# Designing a minibinder against EutQ

The target was the ethanolamine utilization protein EutQ from Hyphomicrobiales.

Target sequence: MNDVYHFRSTDMIYSQMQIYSGGYASTCSLVTPEISKTLGATIATFNGSSVDWTTEYDQISVALGGVMRIRTGEAYDYAIEAKLGDVVWLPKGTPLKYEGDSGIMFFVPYPVDWRLRGQPVRPKPWPASVR

Starting binder sequence: SEYLMTKKELAKLGKKLLKMSKAGMLAVDELAALIDWVADESGNASDSIKERIADARAKGNFKELYAIMQELIDELEAEAEEEENQ

Folding the sequences together gives this model.
């Protein structure tokens, strides 16, 4: 049995996200609740975004290309510009806006199932066991 | 309590998922799969709704996906209201 996964970049399929600012964003989910009970892993691309979000997860990330701007702080007036090789730590509860100029980032959220936390049953597309 | 969600809890989850998607935090494939799951859990998963979800997913049609989820939320809330009026 193989518990080790090799995600080849040439096999990655990206799914689009809804961006109202006229930009484009997409993600490729790599480590999901099907594989992991703890850490997730996703690569995302961003070309424009102006959506507000408060994290429901702890997250470490590394910039893989382009420029990734993450606005945070009160009134979103503090900006992190992450370029190739930069690492960004975002604790749970961080208010942020994502912006990118052809930005590519690798994300590792904890917990992997943050989208559904507080639910008694895991949904069909996330087949990991529930509590 | 049991592992099954009440109709109110499921409607609340649906609203959270819509907010998440509108904030740019869900990809179209993720949203479609979660709507499909909500439909199954609600007991309102007709073949027609499943086909609408799949078609909207294939076309990247977020507007239609949002409409489908809102219909499910509305049905869940109406059903919960009827149960409270016993």
């Amino acid at each position: 049995m193989n518990d080790v996964y090799h995600f080849r970049s040439t096999d990655m399929i990206y799914s689009q996200m809804q961006i109202y600012s006229g930009g484009y964003a997409s993600t490729c989910s790599l480590v999901t609740p099907e594989i992991s009970k703890t850490l997730g892993a996703t690569i995302a691309t961003f070309n424009g975004s102006s959506v507000d979000w408060t994290t429901e997860y702890d997250q470490i990330s590394v910039a893989l290309g382009g420029v990734m701007r993450i606005r945070t702080g009160e009134a979103y007036d503090y900006a992190i510009e992450a370029k190739l090789g930069d690492v960004v730590w975002l604790p749970k509860g961080t208010p942020l806006k994502y912006e990118g100029d052809s930005g590519i980032m690798f994300f590792v959220p904890y917990p992997v199932d943050w989208r559904l936390r507080g639910q008694p049953v895991r949904p069909k597309p996330w087949p990991a066991s529930v509590r | 309590s049991e592992y099954l969600m009440t109709k109110k809890e499921l409607a609340k989850l649906g609203k959270k998922l819509l907010k998440m998607s509108k904030a740019g935090m869900l990809a179209v494939d993720e949203l479609a799969a979660l709507i499909d799951w909500v439909a199954d859990e609600s007991g309102n998963a007709s073949d027609s709704i499943k086909e609408r979800i799949a078609d909207a997913r294939a076309k990247g049609n977020f507007k239609e996906l949002y409409a489908i989820m809102q219909e499910l939320i509305d049905e869940l809330e109406a059903e919960a209201e009827e149960e409270e009026n016993q």

All structures and effects described here came from a structure prediction model, not from measurement, and real binding may differ.

## Helices 1 and 2 and the loop between them

Round 1 put lysine in place of the binder's Met5 and glutamine in place of Leu13, Lys16 and Glu30. The predicted binding outlook was strongly negative, and the starting design remained the template. The variant could not be placed reliably on the target. Met5 and Leu13 had rested against the target's Leu116–Pro120 stretch, while Lys16 and Glu30 had formed salt bridges with its Glu56 and Arg115. Removing hydrophobic packing and charge pairing together probably cost too much.

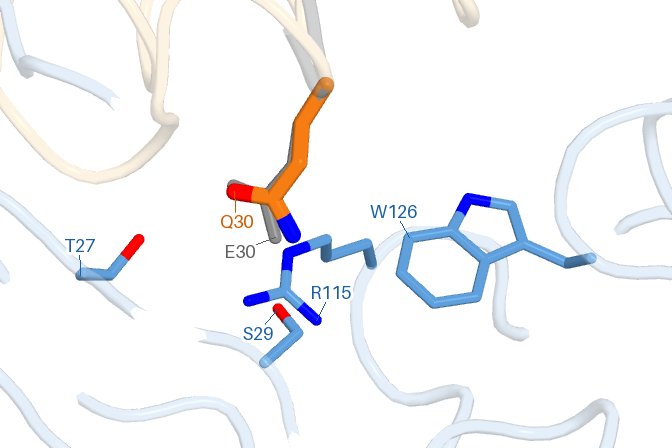
Glutamine in place of Glu30, overlaid on the earlier pose near the target's Ser29 and Arg115, with the old side chain gray, the new one orange and target residues blue. Only one of the repeated predictions is pictured each time, with dashes for its possible hydrogen bonds; the discussion ignores those that don't recur across predictions.

Round 2 tried lysine in place of Leu4 and aspartate in place of Met20. Per the prediction, the pair appeared to boost binding, and it became the template. Leu4 had only grazed the target, and lysine made no lasting contact. Asp20 gave up methionine's packing on the target's Trp53, Trp114 and Arg115 and sat near its like-charged Glu56. However, the binder's Lys16 and Met25 gained hydrogen bonds to the target's Arg115, which may have outweighed those costs.

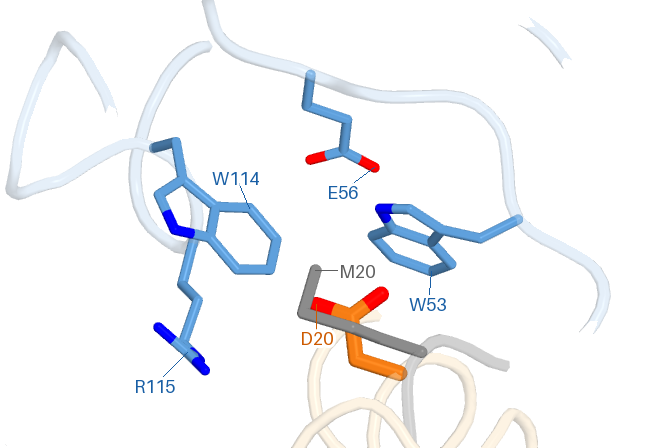
Aspartate in place of Met20, with the target's Trp53, Glu56, Trp114 and Arg115.

Round 3 put tyrosine in place of Leu34. The computed result was tighter binding, and the substitution was kept. Both side chains lay against the target's Trp126, an aromatic surface that plausibly suited another ring. Contacts also shifted around the target's Arg115: the binder's Leu17 gained packing and Asp20 a salt bridge, while Lys16 lost its hydrogen bond and Glu30 its salt bridge. The binder's Asp29 gained a hydrogen bond to the target's Ser15.

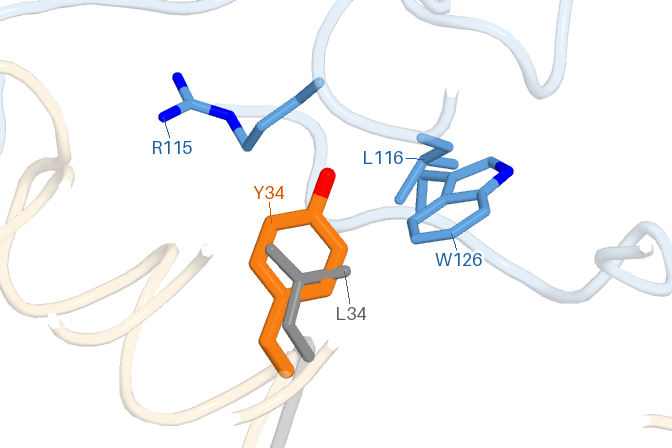
Tyrosine in place of Leu34, with the target's Arg115, Leu116 and Trp126.

Round 4 tested glutamine in place of Glu9. Here predicted binding held steady, and the template stayed. Contact with the target's Pro120 lapsed, as did packing by the binder's Ala33 and Trp37 on the target's Pro127 and Lys124, suggesting that these contacts contributed little.

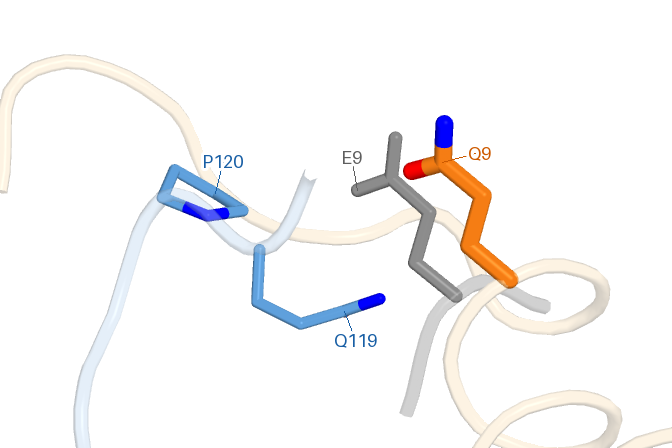
Glutamine in place of Glu9, with the target's Gln119 and Pro120.

Round 5 put alanine in place of Met25. The modelled outlook was strongly negative, so it was dropped. Alanine still touched the target's Trp53 and kept the backbone hydrogen bond to its Arg115, but no longer reached its Val51. The binder's Leu17 also lost contact with that arginine. Methionine's long, flexible side chain apparently filled a hydrophobic space that a methyl group could not.

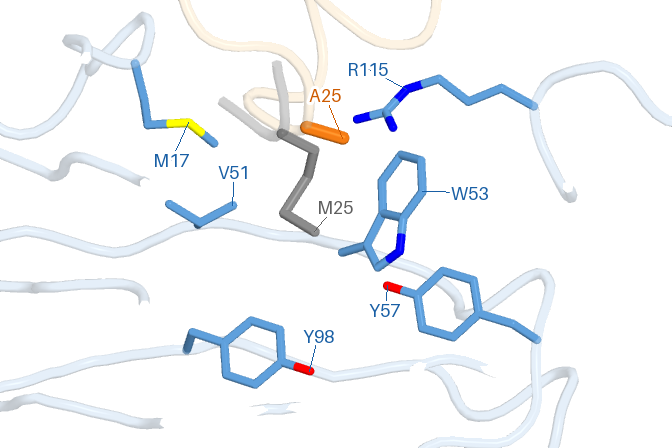
Alanine in place of Met25, with the target's Val51, Trp53, Tyr98 and Arg115.

Round 6 combined leucine in place of Val28, aspartate in place of Glu30, tyrosine in place of Glu41 and glutamate in place of Arg57. In the model, the set appeared to boost binding, and all four entered the template. Leu28 kept the packing and backbone pairing with the target's Gln16 but lost a hydrogen bond to its Ser15. Asp30 still bonded to the target's Ser29 but no longer touched its Pro127. Binder positions 41 and 57 made no stable contact, and the contacts did not explain the gain.

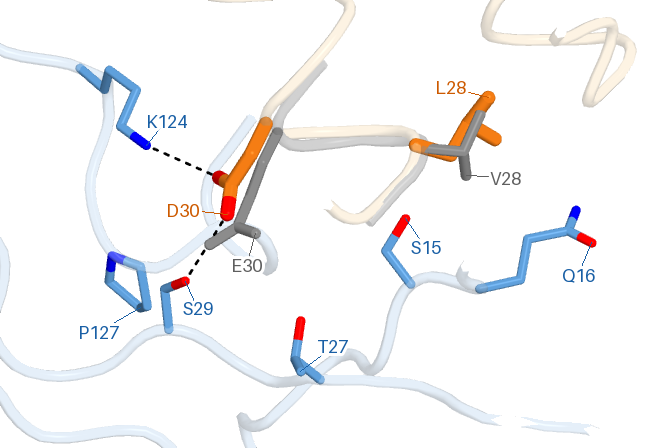
Leucine in place of Val28 and aspartate in place of Glu30, with the target's Ser15, Gln16, Ser29 and Pro127.

## Helix 4 and the target's Gln18

Round 7 put aspartate in place of Lys63. Tighter binding was computed, and this became the template. Lysine had made no persistent contact, and aspartate only brushed the target's Gln18. The charge reversal may have suited a target site rich in arginine and lysine, though no direct contact showed this.

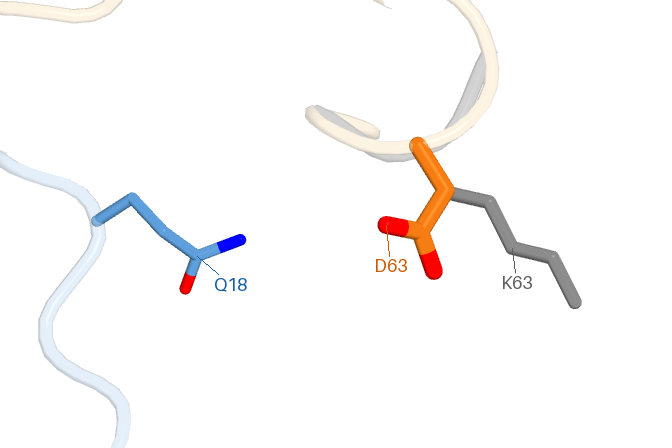
Aspartate in place of Lys63, with the target's Gln18.

Round 8 tried leucine in place of Phe62. Here the substitution sharply lowered predicted binding and was discarded. Phenylalanine had covered the target's Gln16, Met17 and Gln18, whereas leucine reached only Gln18. A new hydrogen bond from the binder's Tyr66 to that glutamine did not compensate, suggesting that the ring's breadth mattered.

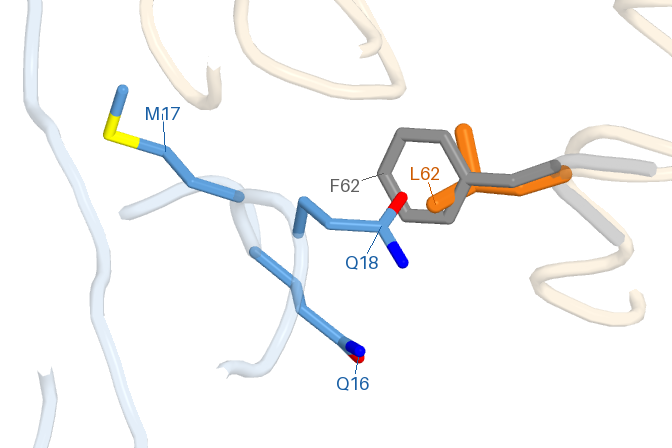
Leucine in place of Phe62, with the target's Gln16, Met17 and Gln18.

Round 9 combined glutamate in place of both Asp20 and Asp63, serine in place of Ala23 and asparagine in place of Tyr66. The predicted outlook was strongly negative, and none was kept. Glu20 retained the salt bridge to the target's Arg115, but the binder's Met25 and Leu26 lost their contacts with it. Ser23 only skimmed the target's Trp53, where alanine had packed, and helix 4 lost faint contacts with the target's Gln18 and Tyr20. The loop after helix 1 may have been unseated, though no single substitution could be blamed.

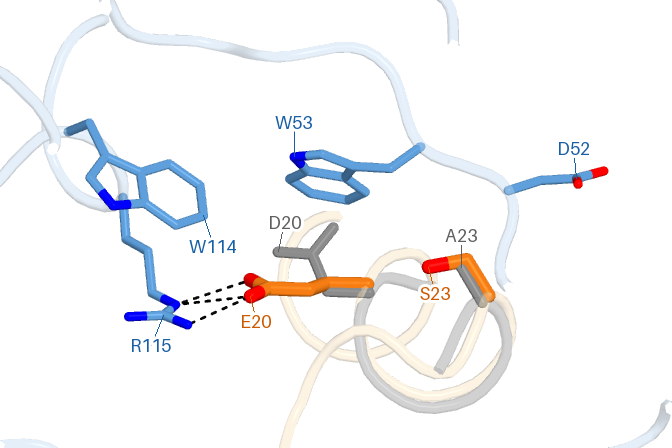
Glutamate in place of Asp20 and serine in place of Ala23, with the target's Asp52, Trp53, Trp114 and Arg115.

## The rim and the central loop

Round 10 retried glutamine in place of Glu9 on the newer template. Per the prediction, it appeared neutral and was not adopted. This time Gln9 and the binder's Met5 both gained packing on the target's Pro120, to no evident benefit.

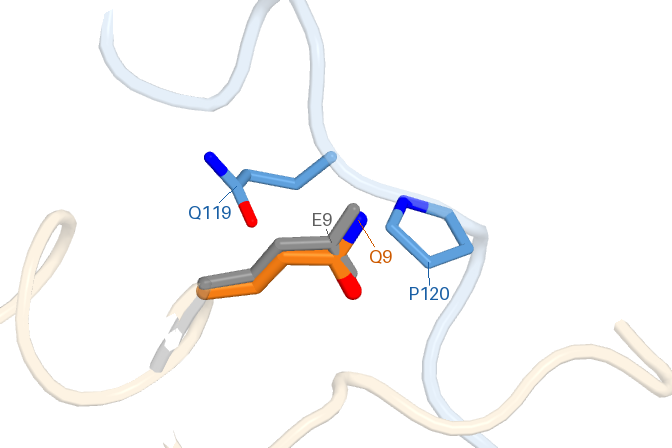
Glutamine in place of Glu9, beside the target's Gln119 and Pro120.

Round 11 put asparagine in place of Lys59. Computed binding was essentially unaltered, and the template stood. Neither side chain on this part of helix 3 engaged the target, which probably explained the indifference.

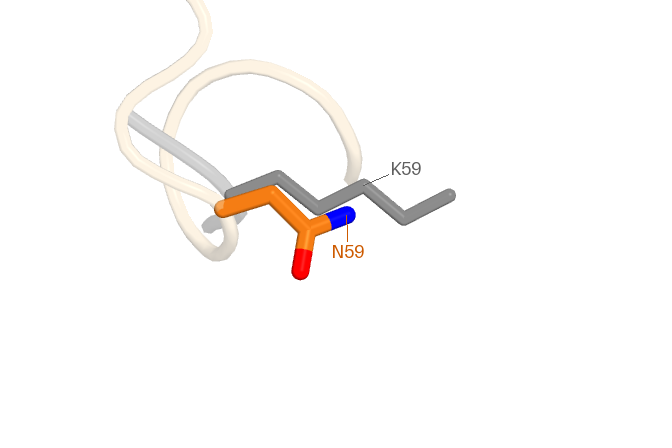
Asparagine in place of Lys59, with no target residue close enough to draw.

Round 12 introduced glutamate in place of Lys22, leucine in place of Gly24, aspartate in place of Met25 and tryptophan in place of Leu26. Here predicted binding fell steeply, leaving no dependable binding arrangement, and the set was rejected. Met25 had nestled against the target's Val51, Trp53 and Tyr98, a poor environment for a charge, and Leu26 had lain on its Arg115. Added bulk at binder positions 24 and 26 may also have crowded the loop.

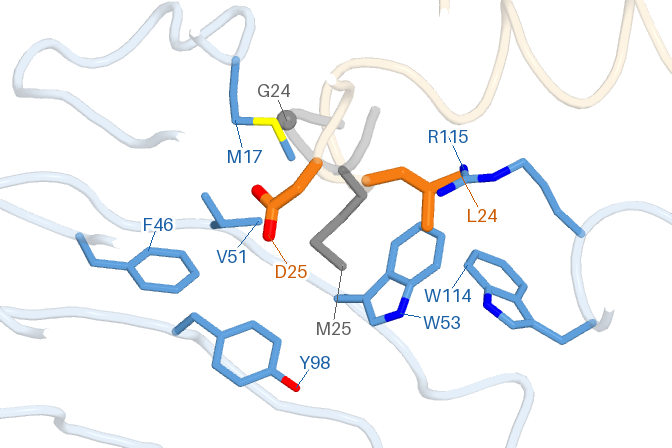
Aspartate in place of Met25 and leucine in place of Gly24, overlaid on the earlier pose near the target's Val51, Trp53 and Tyr98.

Round 13 paired glutamine in place of Glu9 with isoleucine in place of Val38. The modelled outlook was neutral, and the template stayed. Gln9 just reached the target's Gln119 and Pro120, while binder position 38 remained out of contact. The binder's Leu17 lost its packing on the target's Arg115 without apparent cost.

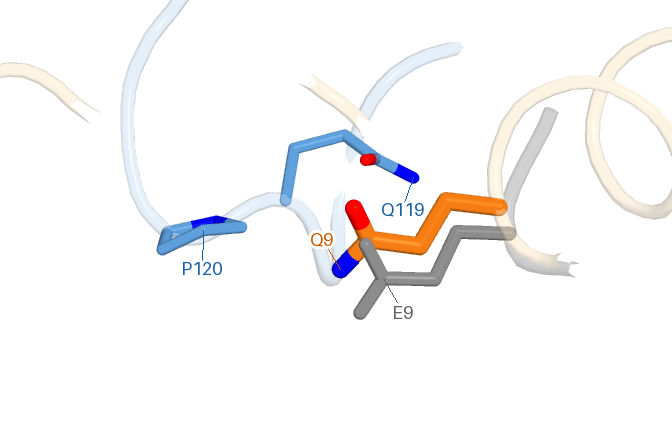
Glutamine in place of Glu9, near the target's Gln119 and Pro120.

## Around the target's Ser15, Gln16 and Arg115

Round 14 put histidine in place of Leu28. In the model, it appeared to compromise binding and was dropped. Histidine kept the backbone pairing with the target's Gln16 but traded packing on that residue for packing and hydrogen bonds with its Ser15. The binder's Asp29 lost a hydrogen bond to the same serine, so the new polar side chain may merely have displaced an existing partner.

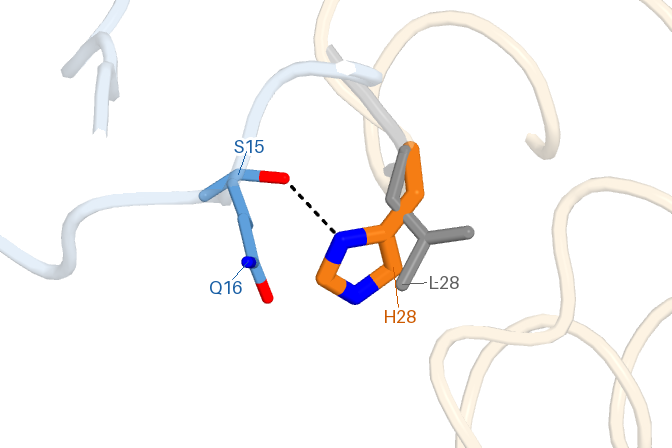
Histidine in place of Leu28, with the target's Ser15 and Gln16.

Round 15 combined lysine in place of Leu17, isoleucine in place of Met25, glutamate in place of Asp40 and methionine in place of Phe62. Far weaker binding was computed, with no trustworthy placement, and the template was retained. Lys17 brought positive charge to where leucine had met the target's Arg115, and Asp40 had been paired with its Lys124. Changing the shapes of the binder's Met25 and Phe62 probably hurt too, given rounds 5 and 8.

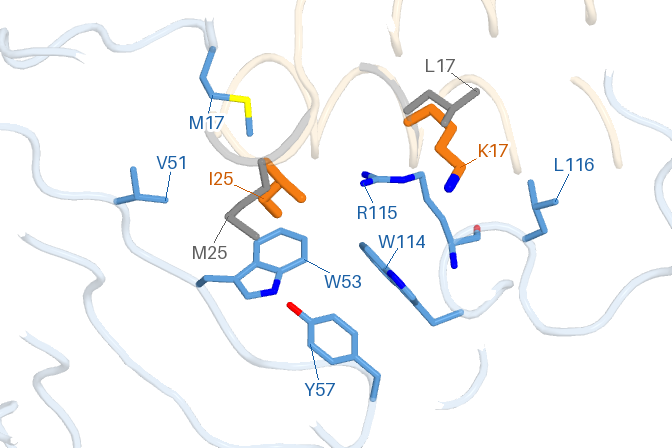
Isoleucine in place of Met25 and lysine in place of Leu17, overlaid on the earlier pose near the target's Val51, Trp53 and Arg115.

Round 16 paired glutamine in place of Glu9 with isoleucine in place of Leu76. Here predicted binding stayed level, and neither was kept. Gln9 again leaned on the target's Pro120, and binder position 76 stayed clear of the interface.

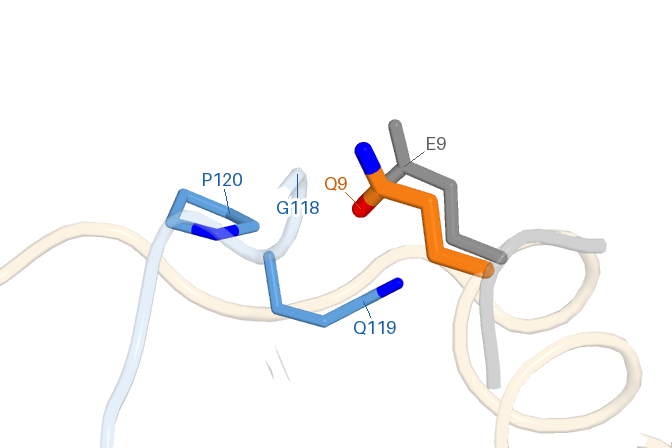
Glutamine in place of Glu9, with the target's Gly118, Gln119 and Pro120.

Round 17 tried phenylalanine in place of Leu17 and valine in place of Ala27. The predicted outlook was strongly negative, with no convincing complex, so both were discarded. The original residues had fitted against the target's Arg115 and Ser15, respectively, and either larger side chain might have pushed the surfaces apart.

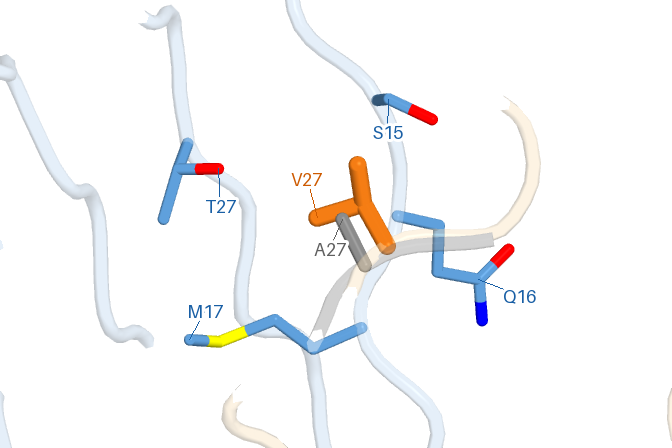
Valine in place of Ala27, overlaid on the earlier pose near the target's Ser15, Gln16, Met17 and Thr27.

Round 18 tested isoleucine in place of Val38 alone. Per the prediction, it appeared neutral, and the template stood. Neither side chain held contact with the target, and the binder's Leu17 again slipped off the target's Arg115 without evident penalty.

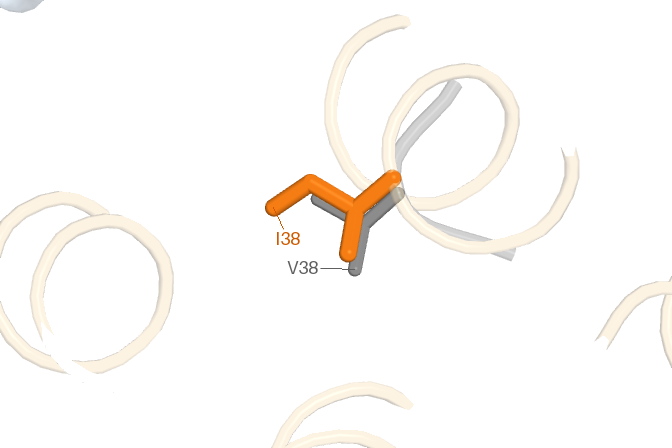
Isoleucine in place of Val38, with no target residue near enough to show.

Round 19 combined histidine in place of Glu2, arginine in place of Tyr3, glutamate in place of Asp30 and isoleucine in place of Phe62. Computed binding was far weaker, and the set was rejected. The binder's N-terminus lost contact with the target's Arg122 and loosened from its Pro120, while Glu30 kept the hydrogen bond to its Ser29. Ile62 reached only the target's Gln18, echoing round 8, and the binder's Leu28 lost its packing on the target's Gln16. The missing ring was a plausible contributor.

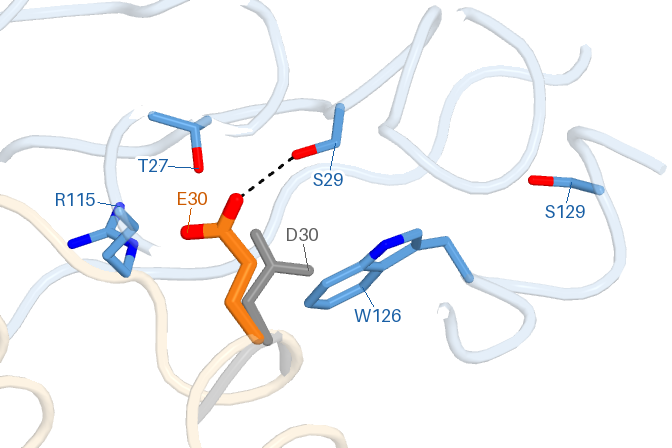
Glutamate in place of Asp30, with the target's Thr27, Ser29, Arg115 and Trp126.

## What the predictions favor at this interface

The best design was the template from round 7, which carried the substitutions of rounds 2, 3, 6 and 7. It was predicted to bind far better than the start, with a confidently modelled interface.

Final binder sequence: SEYKMTKKELAKLGKKLLKDSKAGMLALDDLAAYIDWVADYSGNASDSIKERIADAEAKGNFDELYAIMQELIDELEAEAEEEENQ

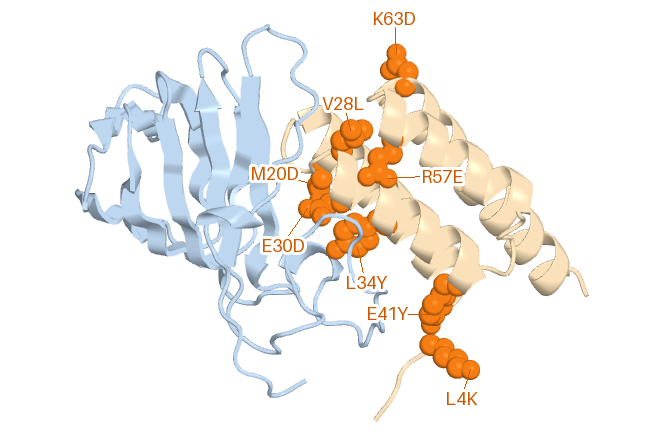
The final complex, with the target pale blue, the binder pale orange and the side chains that differ from the start as orange spheres.

The predictions most clearly favored a long hydrophobic side chain at binder position 25, against the target's Val51, Trp53 and Tyr98, and an aromatic ring at position 62, across its Gln16–Gln18 stretch. They also preferred tyrosine at binder position 34, by the target's Trp126, leucine over histidine at 28, by its Gln16, and aspartate over lysine at 63.

Around these, the best model paired the binder's Lys16 with the target's Glu56, Asp20 with its Arg115, and Asp36 and Asp40 with its Lys124. The binder's Asp29 and Asp30 bonded to the target's Ser15 and Ser29. These roles were not tested singly, while the changes tried at binder positions 9, 38, 59 and 76 mattered little.

The models argued against shrinking the binder's Met25 or Phe62 and, less certainly, against adding bulk or buried charge from position 23 to 27. Extra hydrogen bonds did not make up for lost packing at binder positions 28 and 62.